Interviewer: The target is Peptidase A2 domain-containing protein, with this sequence: MEIEFDFREEQSRIFGQILRPVAEVTFINNEKEVLEYPYVDSGADISLIPKSVGNFLGFEIGKADEITEIKGIGERGVPIIIKKAKIRIGEKLFETRIAWALIEEVPLLLGRTDVFNLFDICFEKNKKTIFSE

The starting minibinder is: NLERRNRRREQALARMEAEIRKLEEKYGGGEDEPEDDDEAFERRLAKAQLSAYRGILSKPDPDEEEAIARHREELLRKTERLLAALQ

Here is the predicted structure of the unmutated complex.
């Protein structure tokens, strides 16, 4: 199976118009589903969703959860909790670990953990992301 | 477009302000110690969120409008007061 996603056009403050790789990803927890368009980020250790997306999926915070921090470029850490959920990309449905951010102001990312082992992921020039098995 | 960027900045500040106000309502007094492990965890969660907001609010955008800068700085001061109250 092969599925393609066009890059999304965005504005960069420094570089003007830029094209970024995104994928159509359905996040699933129990009976709740949400379709999102995360950046495909081979430099991210784990997929990242903002607080509101996890709230919608019915994720809850309890004392058994470990609050950890992930850092990107710059000095600011993002507090997260790791949750297990299912995701669907094209026709493939699988379980993955997701970093659920405890703040809203984070990018939505599809990262390496539990994902990049399952697909050959190709950036076709600056135009398309291709997922194949 | 600078006007669109400033509108988005105002929207982001409004979202953070709403969350900070919820934490202020719960912890703004600064006098209560946690009664049990659940309350201690909730305070740790609030500290993590406020610390992240402090990081965001402490970094001005070079081209932000003065009104936006004042709002960001006001929220930064409130965030720092809440962090001190939760220490």

Designer: Every structure and binding effect discussed here is predicted by computation rather than measured in a laboratory.

Interviewer: What happens with F41Y/A52R, both in the binder's second helix?

Designer: The calculation strongly disfavors this design. In the parent sequence, F41 rests against target I61, G62, K63 and I67, and A52 against target P79 and I103. The variant has no reliable placement. A long, charged arginine may fit poorly between those nonpolar residues, but its effect can't be separated from that of tyrosine's added hydroxyl.

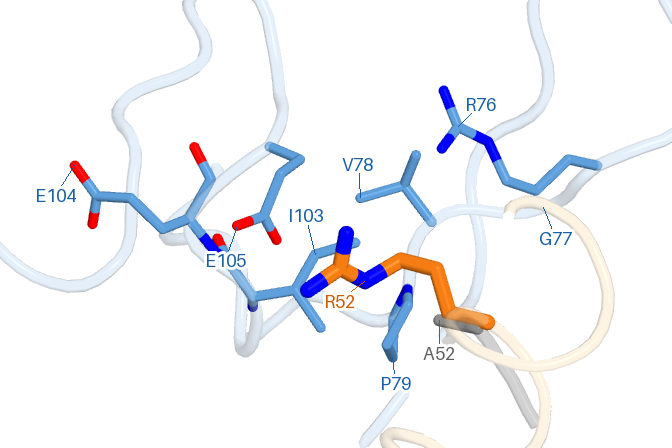
A52R laid onto the parent's pose near target P79 and I103, with the old side chain gray, the new one orange and target residues blue. In every panel, a dashed line is a polar contact in that particular model; the text goes by what most predictions agree on, which may be fewer bonds.

Interviewer: And F41L on the starting sequence?

Designer: It scores below the parent, and its position on the target is uncertain. Leucine keeps the hydrophobic character but covers less surface than the ring, which may matter in this sequence, where F41 reaches from target I61 across to I67.

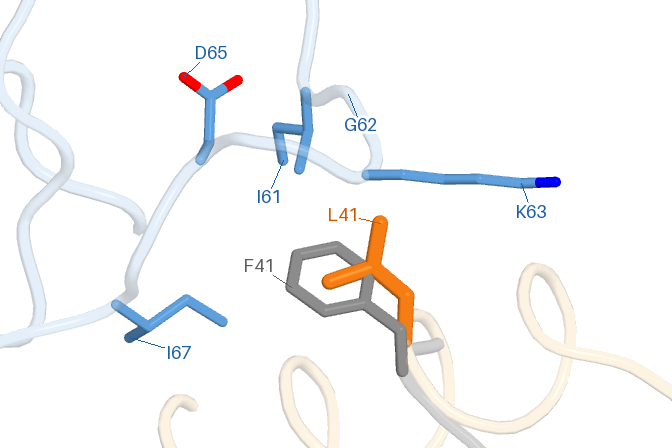
F41L beside target I61, G62, K63 and I67.

Interviewer: What does L45I/I56Q do, further along that helix?

Designer: The modelled interaction gets stronger, and this becomes the parent sequence. I45 keeps leucine's contacts with target I61 and I67 but lets go of L102. I56 lay against target R76, whereas Q56 hydrogen-bonds to the backbone of target E105. Either the branched shape or the new polar bond could help, enough to outweigh binder R54 approaching the like-charged target R76.

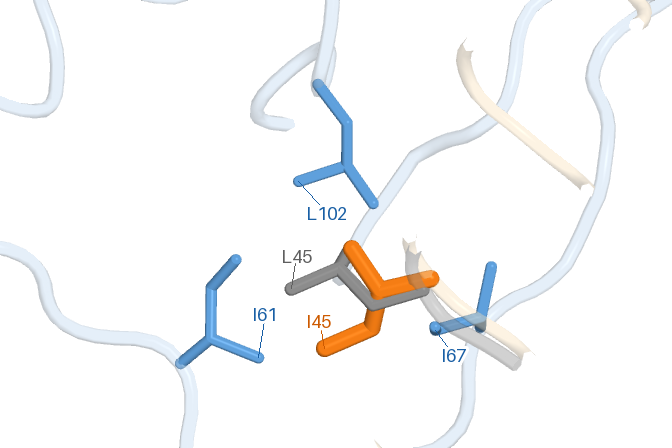
L45I with target I61, I67 and L102.

Interviewer: How does F41Q/A52R compare?

Designer: It falls far below the parent, with no dependable binding arrangement. Polar glutamine replaces the ring on target I61, G62 and K63, while arginine again replaces the small alanine facing P79 and I103. Both heavily disfavored pairs share A52R, which makes it a suspect, though it never appears alone.

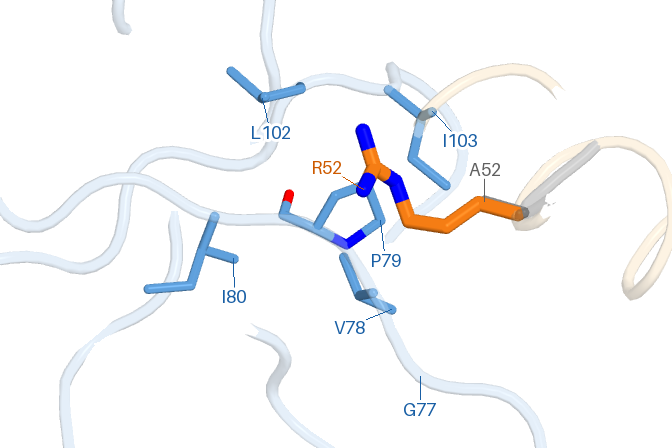
A52R laid onto the parent's pose near target P79, L102 and I103.

Interviewer: What about R15S/Q49I, with a mutation in each of the first two helices?

Designer: The modelled interaction is essentially unchanged, so the parent stays. R15's salt bridge to target E105 becomes a hydrogen bond from serine. At 49, a hydrogen bond to the backbone of target L102 gives way to nonpolar contact with L102 and I103. Each exchange may be even, or one may offset the other.

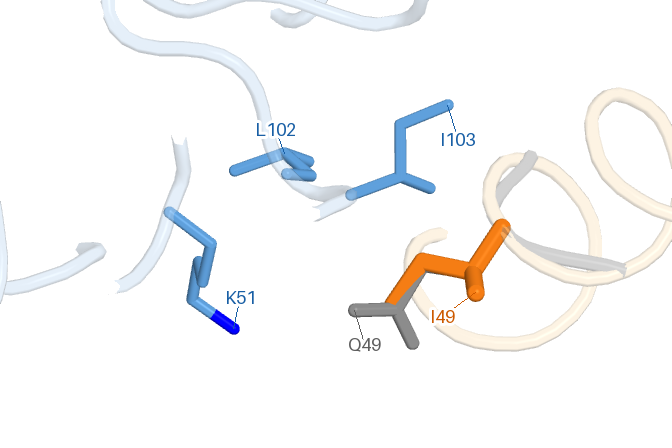
Q49I near target K51, L102 and I103.

Interviewer: And R5Q, early in the first helix?

Designer: It scores level with the parent and isn't kept. R5 only grazes target R13, while Q5 settles against it. Removing a positive charge near an arginine sounds useful, but this contact seems too peripheral to matter.

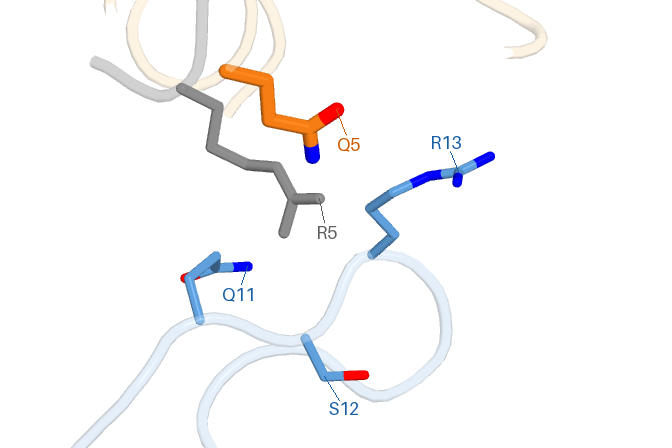
R5Q beside target Q11, S12 and R13.

Interviewer: What comes of A52G?

Designer: The calculation favors it, making it the new parent sequence. Alanine's methyl group sat against target P79 and I103, whereas glycine only brushes those and G77. Nearby, binder A48 moves from target P79 to I67, I45 leaves I67, and Q56 gains contact with E105. Glycine usually costs helix stability, so I infer that the freed space lets the helix seat better.

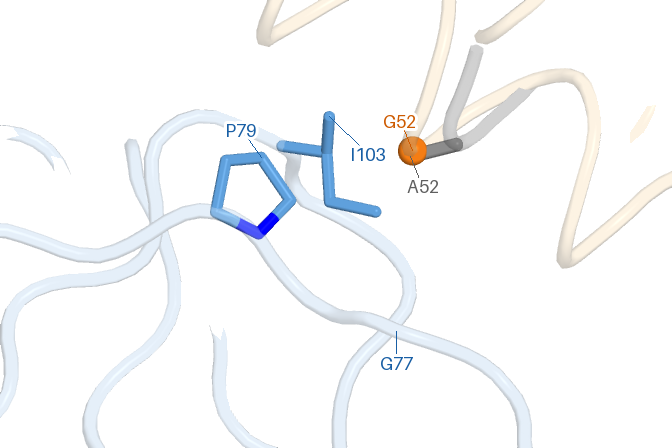
A52G facing target G77, P79 and I103.

Interviewer: How does I45W/Q49L fare?

Designer: The modelled interaction gets much weaker. I45 was touching target I61, and Q49 was lying against L102 and bonding to its backbone. The variant finds no trustworthy placement. Tryptophan may be too bulky, and leucine cannot make that hydrogen bond, although the earlier design with I49 also lacked it and held level.

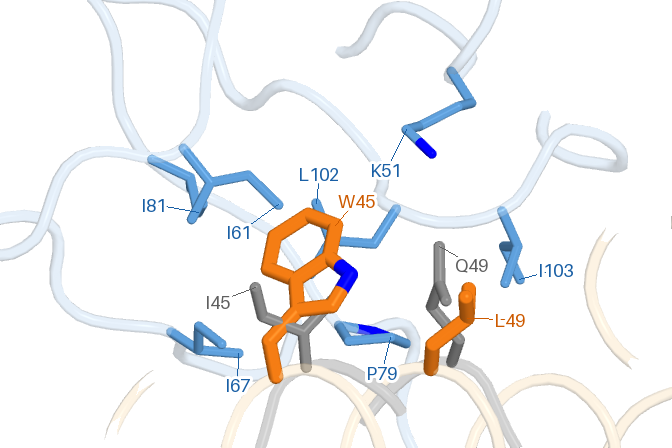
I45W/Q49L among target I61, I67, P79, L102 and I103.

Interviewer: What about A48Y/D63Q, in the second helix and the following loop?

Designer: This design scores far below the parent. Y48 keeps alanine's contact with target I67 and reaches E69 and P79 too, while position 63 skims target R13 before and after. Binder K59 loses target R76, and binder R54 approaches that positive charge. Perhaps the ring displaces the helix, or losing a negative charge near R13 hurts. Either way, added contacts don't guarantee a better prediction.

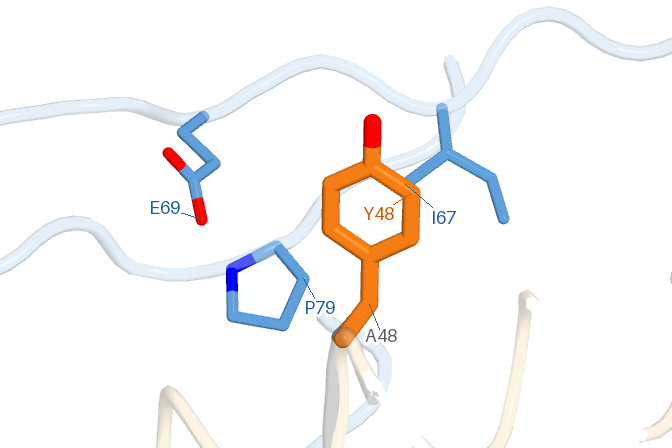
A48Y with target I67, E69 and P79.

Interviewer: And F41L/Y53R?

Designer: It is heavily disfavored by the calculation, which cannot place it with confidence. Both aromatic contacts are replaced: F41 on target I61, G62 and K63, and Y53 on target I103. Charged arginine is plausibly a poor substitute for a ring against isoleucine, but F41L may share the responsibility.

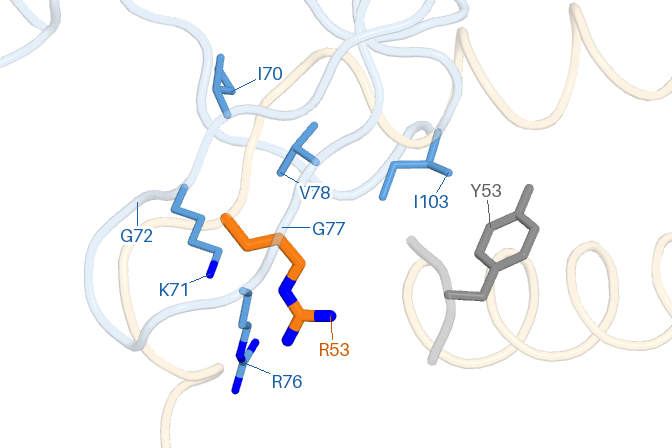
Y53R laid onto the parent's pose near target R76, V78 and I103.

Interviewer: What does M16L do in the first helix?

Designer: The modelled interaction weakens. Methionine lies against target E105, while leucine makes no lasting contact. Binder Q56 also stops resting on E105, and K59 on target R76. Methionine's longer, flexible chain probably provides reach that branched leucine lacks.

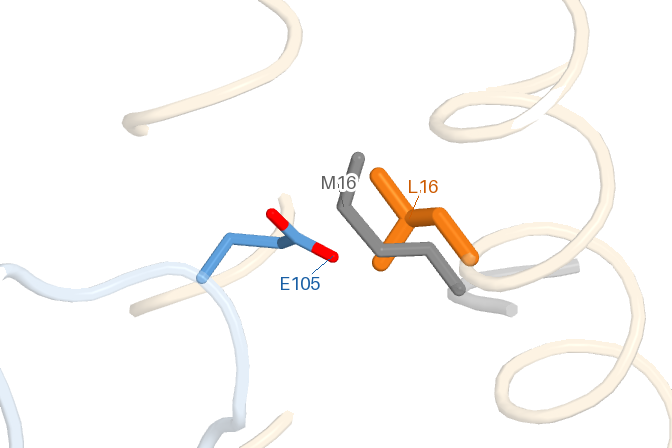
M16L near target E105.

Interviewer: And Q56A?

Designer: The calculation is about indifferent, and Q56 stays. In this parent, glutamine hydrogen-bonds to target R76 and to the backbone of E105, and also rests against E105. Alanine keeps none of that, so those bonds appear to add little overall, perhaps because water serves these polar groups equally well.

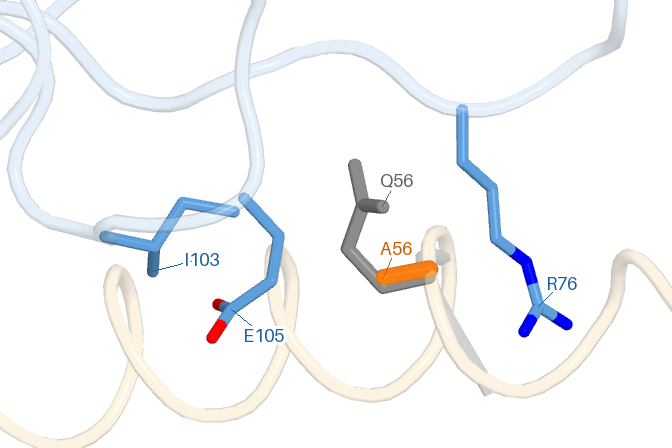
Q56A with target R76, I103 and E105.

Interviewer: How does D38L/K59E turn out?

Designer: It is disfavored by a wide margin. D38, in the second helix, forms a salt bridge with target K63, which leucine can only lean against. K59, in the loop, touches target R76, and glutamate loses that contact despite its complementary charge. The broken salt bridge is a plausible cause, but neither mutation is isolated.

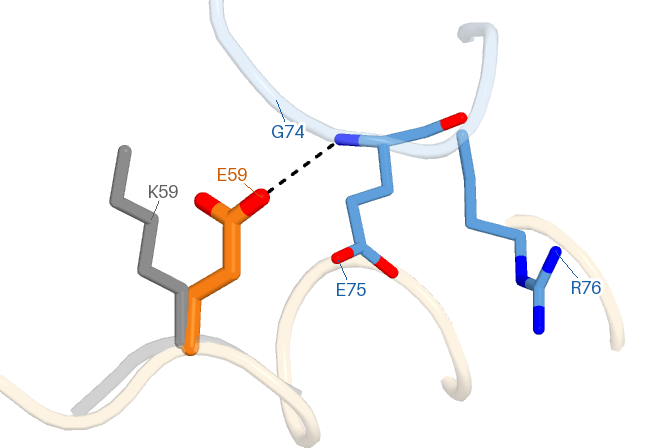
K59E near target G74, E75 and R76.

Interviewer: What about Q49F?

Designer: The modelled interaction becomes far weaker, with no convincing placement. Glutamine's contact with target L102 and its bond to that backbone are replaced by a rigid ring. Since isoleucine was tolerated here alongside R15S, bulk or shape is a likelier problem than hydrophobicity.

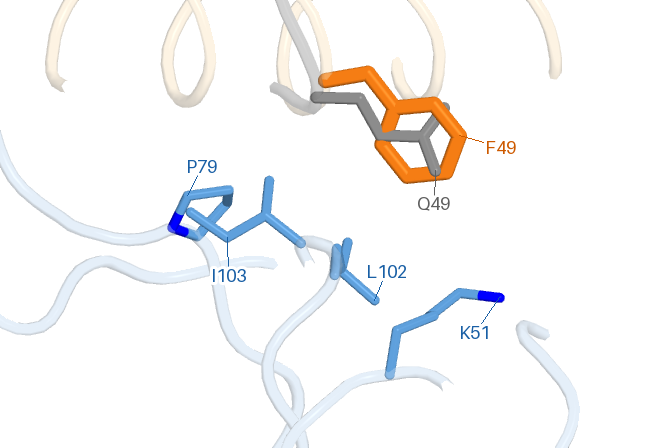
Q49F near target K51, P79, L102 and I103.

Interviewer: And F41L/Q56I?

Designer: This design scores above the parent and takes its place. L41 keeps the ring's contacts with target I61, G62 and K63. I56, the starting residue again, gives up glutamine's hydrogen bonds and just grazes target I103 and E105. Binder D37 gains contact with target K63, and Q49 with I103. F41L was disfavored in the starting sequence, so its effect may depend on the I45 and G52 now present, or I56 may supply the gain. The contacts don't settle it.

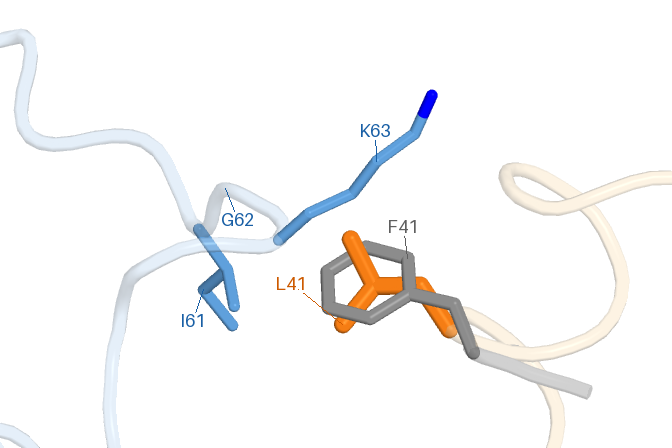
F41L against target I61, G62 and K63.

Interviewer: What happens with N1Q/I45L?

Designer: The calculation disfavors it. Position 1, at the binder's tip, hardly meets target Q11 with either residue. L45 touches target I67 as well as I61, but binder Q49 loses I103. Together with the earlier L45I design, this suggests isoleucine suits 45 better, though both comparisons include another mutation.

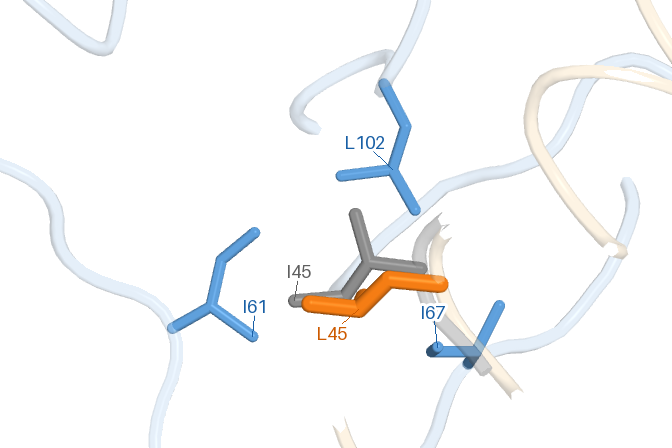
I45L with target I61, I67 and L102.

Interviewer: And L41D/K59Y?

Designer: It scores below the parent. D41 touches target K63 but abandons I61 and G62. K59 was hydrogen-bonding to the backbone of target G74, whereas tyrosine merely skims G74 and E75. Binder D37 also loses K63. New contacts from binder R44, to target I67 and the backbone of D65, apparently don't make up for these losses.

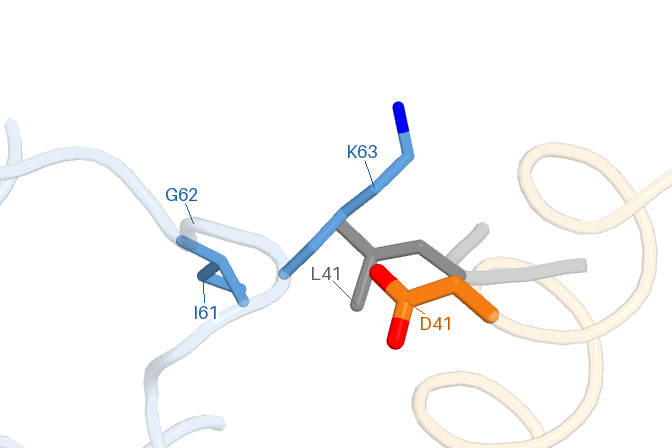
L41D beside target I61, G62 and K63.

Interviewer: Which design is best overall?

Designer: The one from the F41L/Q56I step, carrying F41L/L45I/A52G relative to the start. It scores far above the starting design, and its interface is predicted with confidence.

Its sequence is: NLERRNRRREQALARMEAEIRKLEEKYGGGEDEPEDDDEALERRIAKAQLSGYRGILSKPDPDEEEAIARHREELLRKTERLLAALQ

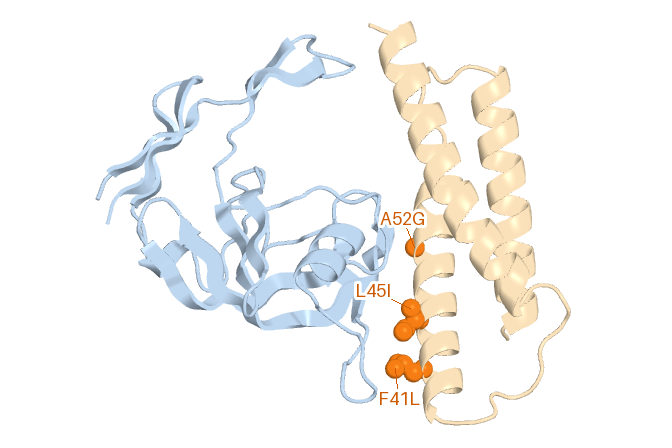
The final complex, target pale blue and binder pale orange, with side chains that differ from the start as orange spheres.

Interviewer: So what does this target want from a binder?

Designer: The predictions favor a closely fitting second helix with modest hydrophobic side chains: leucine at binder 41 over target I61, G62 and K63, given the other changes, and isoleucine at 45 against I61. Glycine is favored at 52, opposite target P79 and I103, and alanine is retained at 48. Binder Q49 bonds to the backbone of target L102, and Y53 covers I103.

Around that core, the best design keeps binder D38 paired with target K63 and D37 alongside, flexible M16 reaching E105, K59 bonding to the backbone of G74, and P62 against R13. Binder positions 5 and 56 appear more forgiving.

The clearest things to avoid are phenylalanine at 49 and leucine at 16, each disfavored alone. Paired mutations also caution against large rings at 45 or 48, arginine at 52 or 53, polar replacements at 41, and giving up D38 or K59. Throughout, the predictions seem to reward fit more than extra bulk or extra contacts.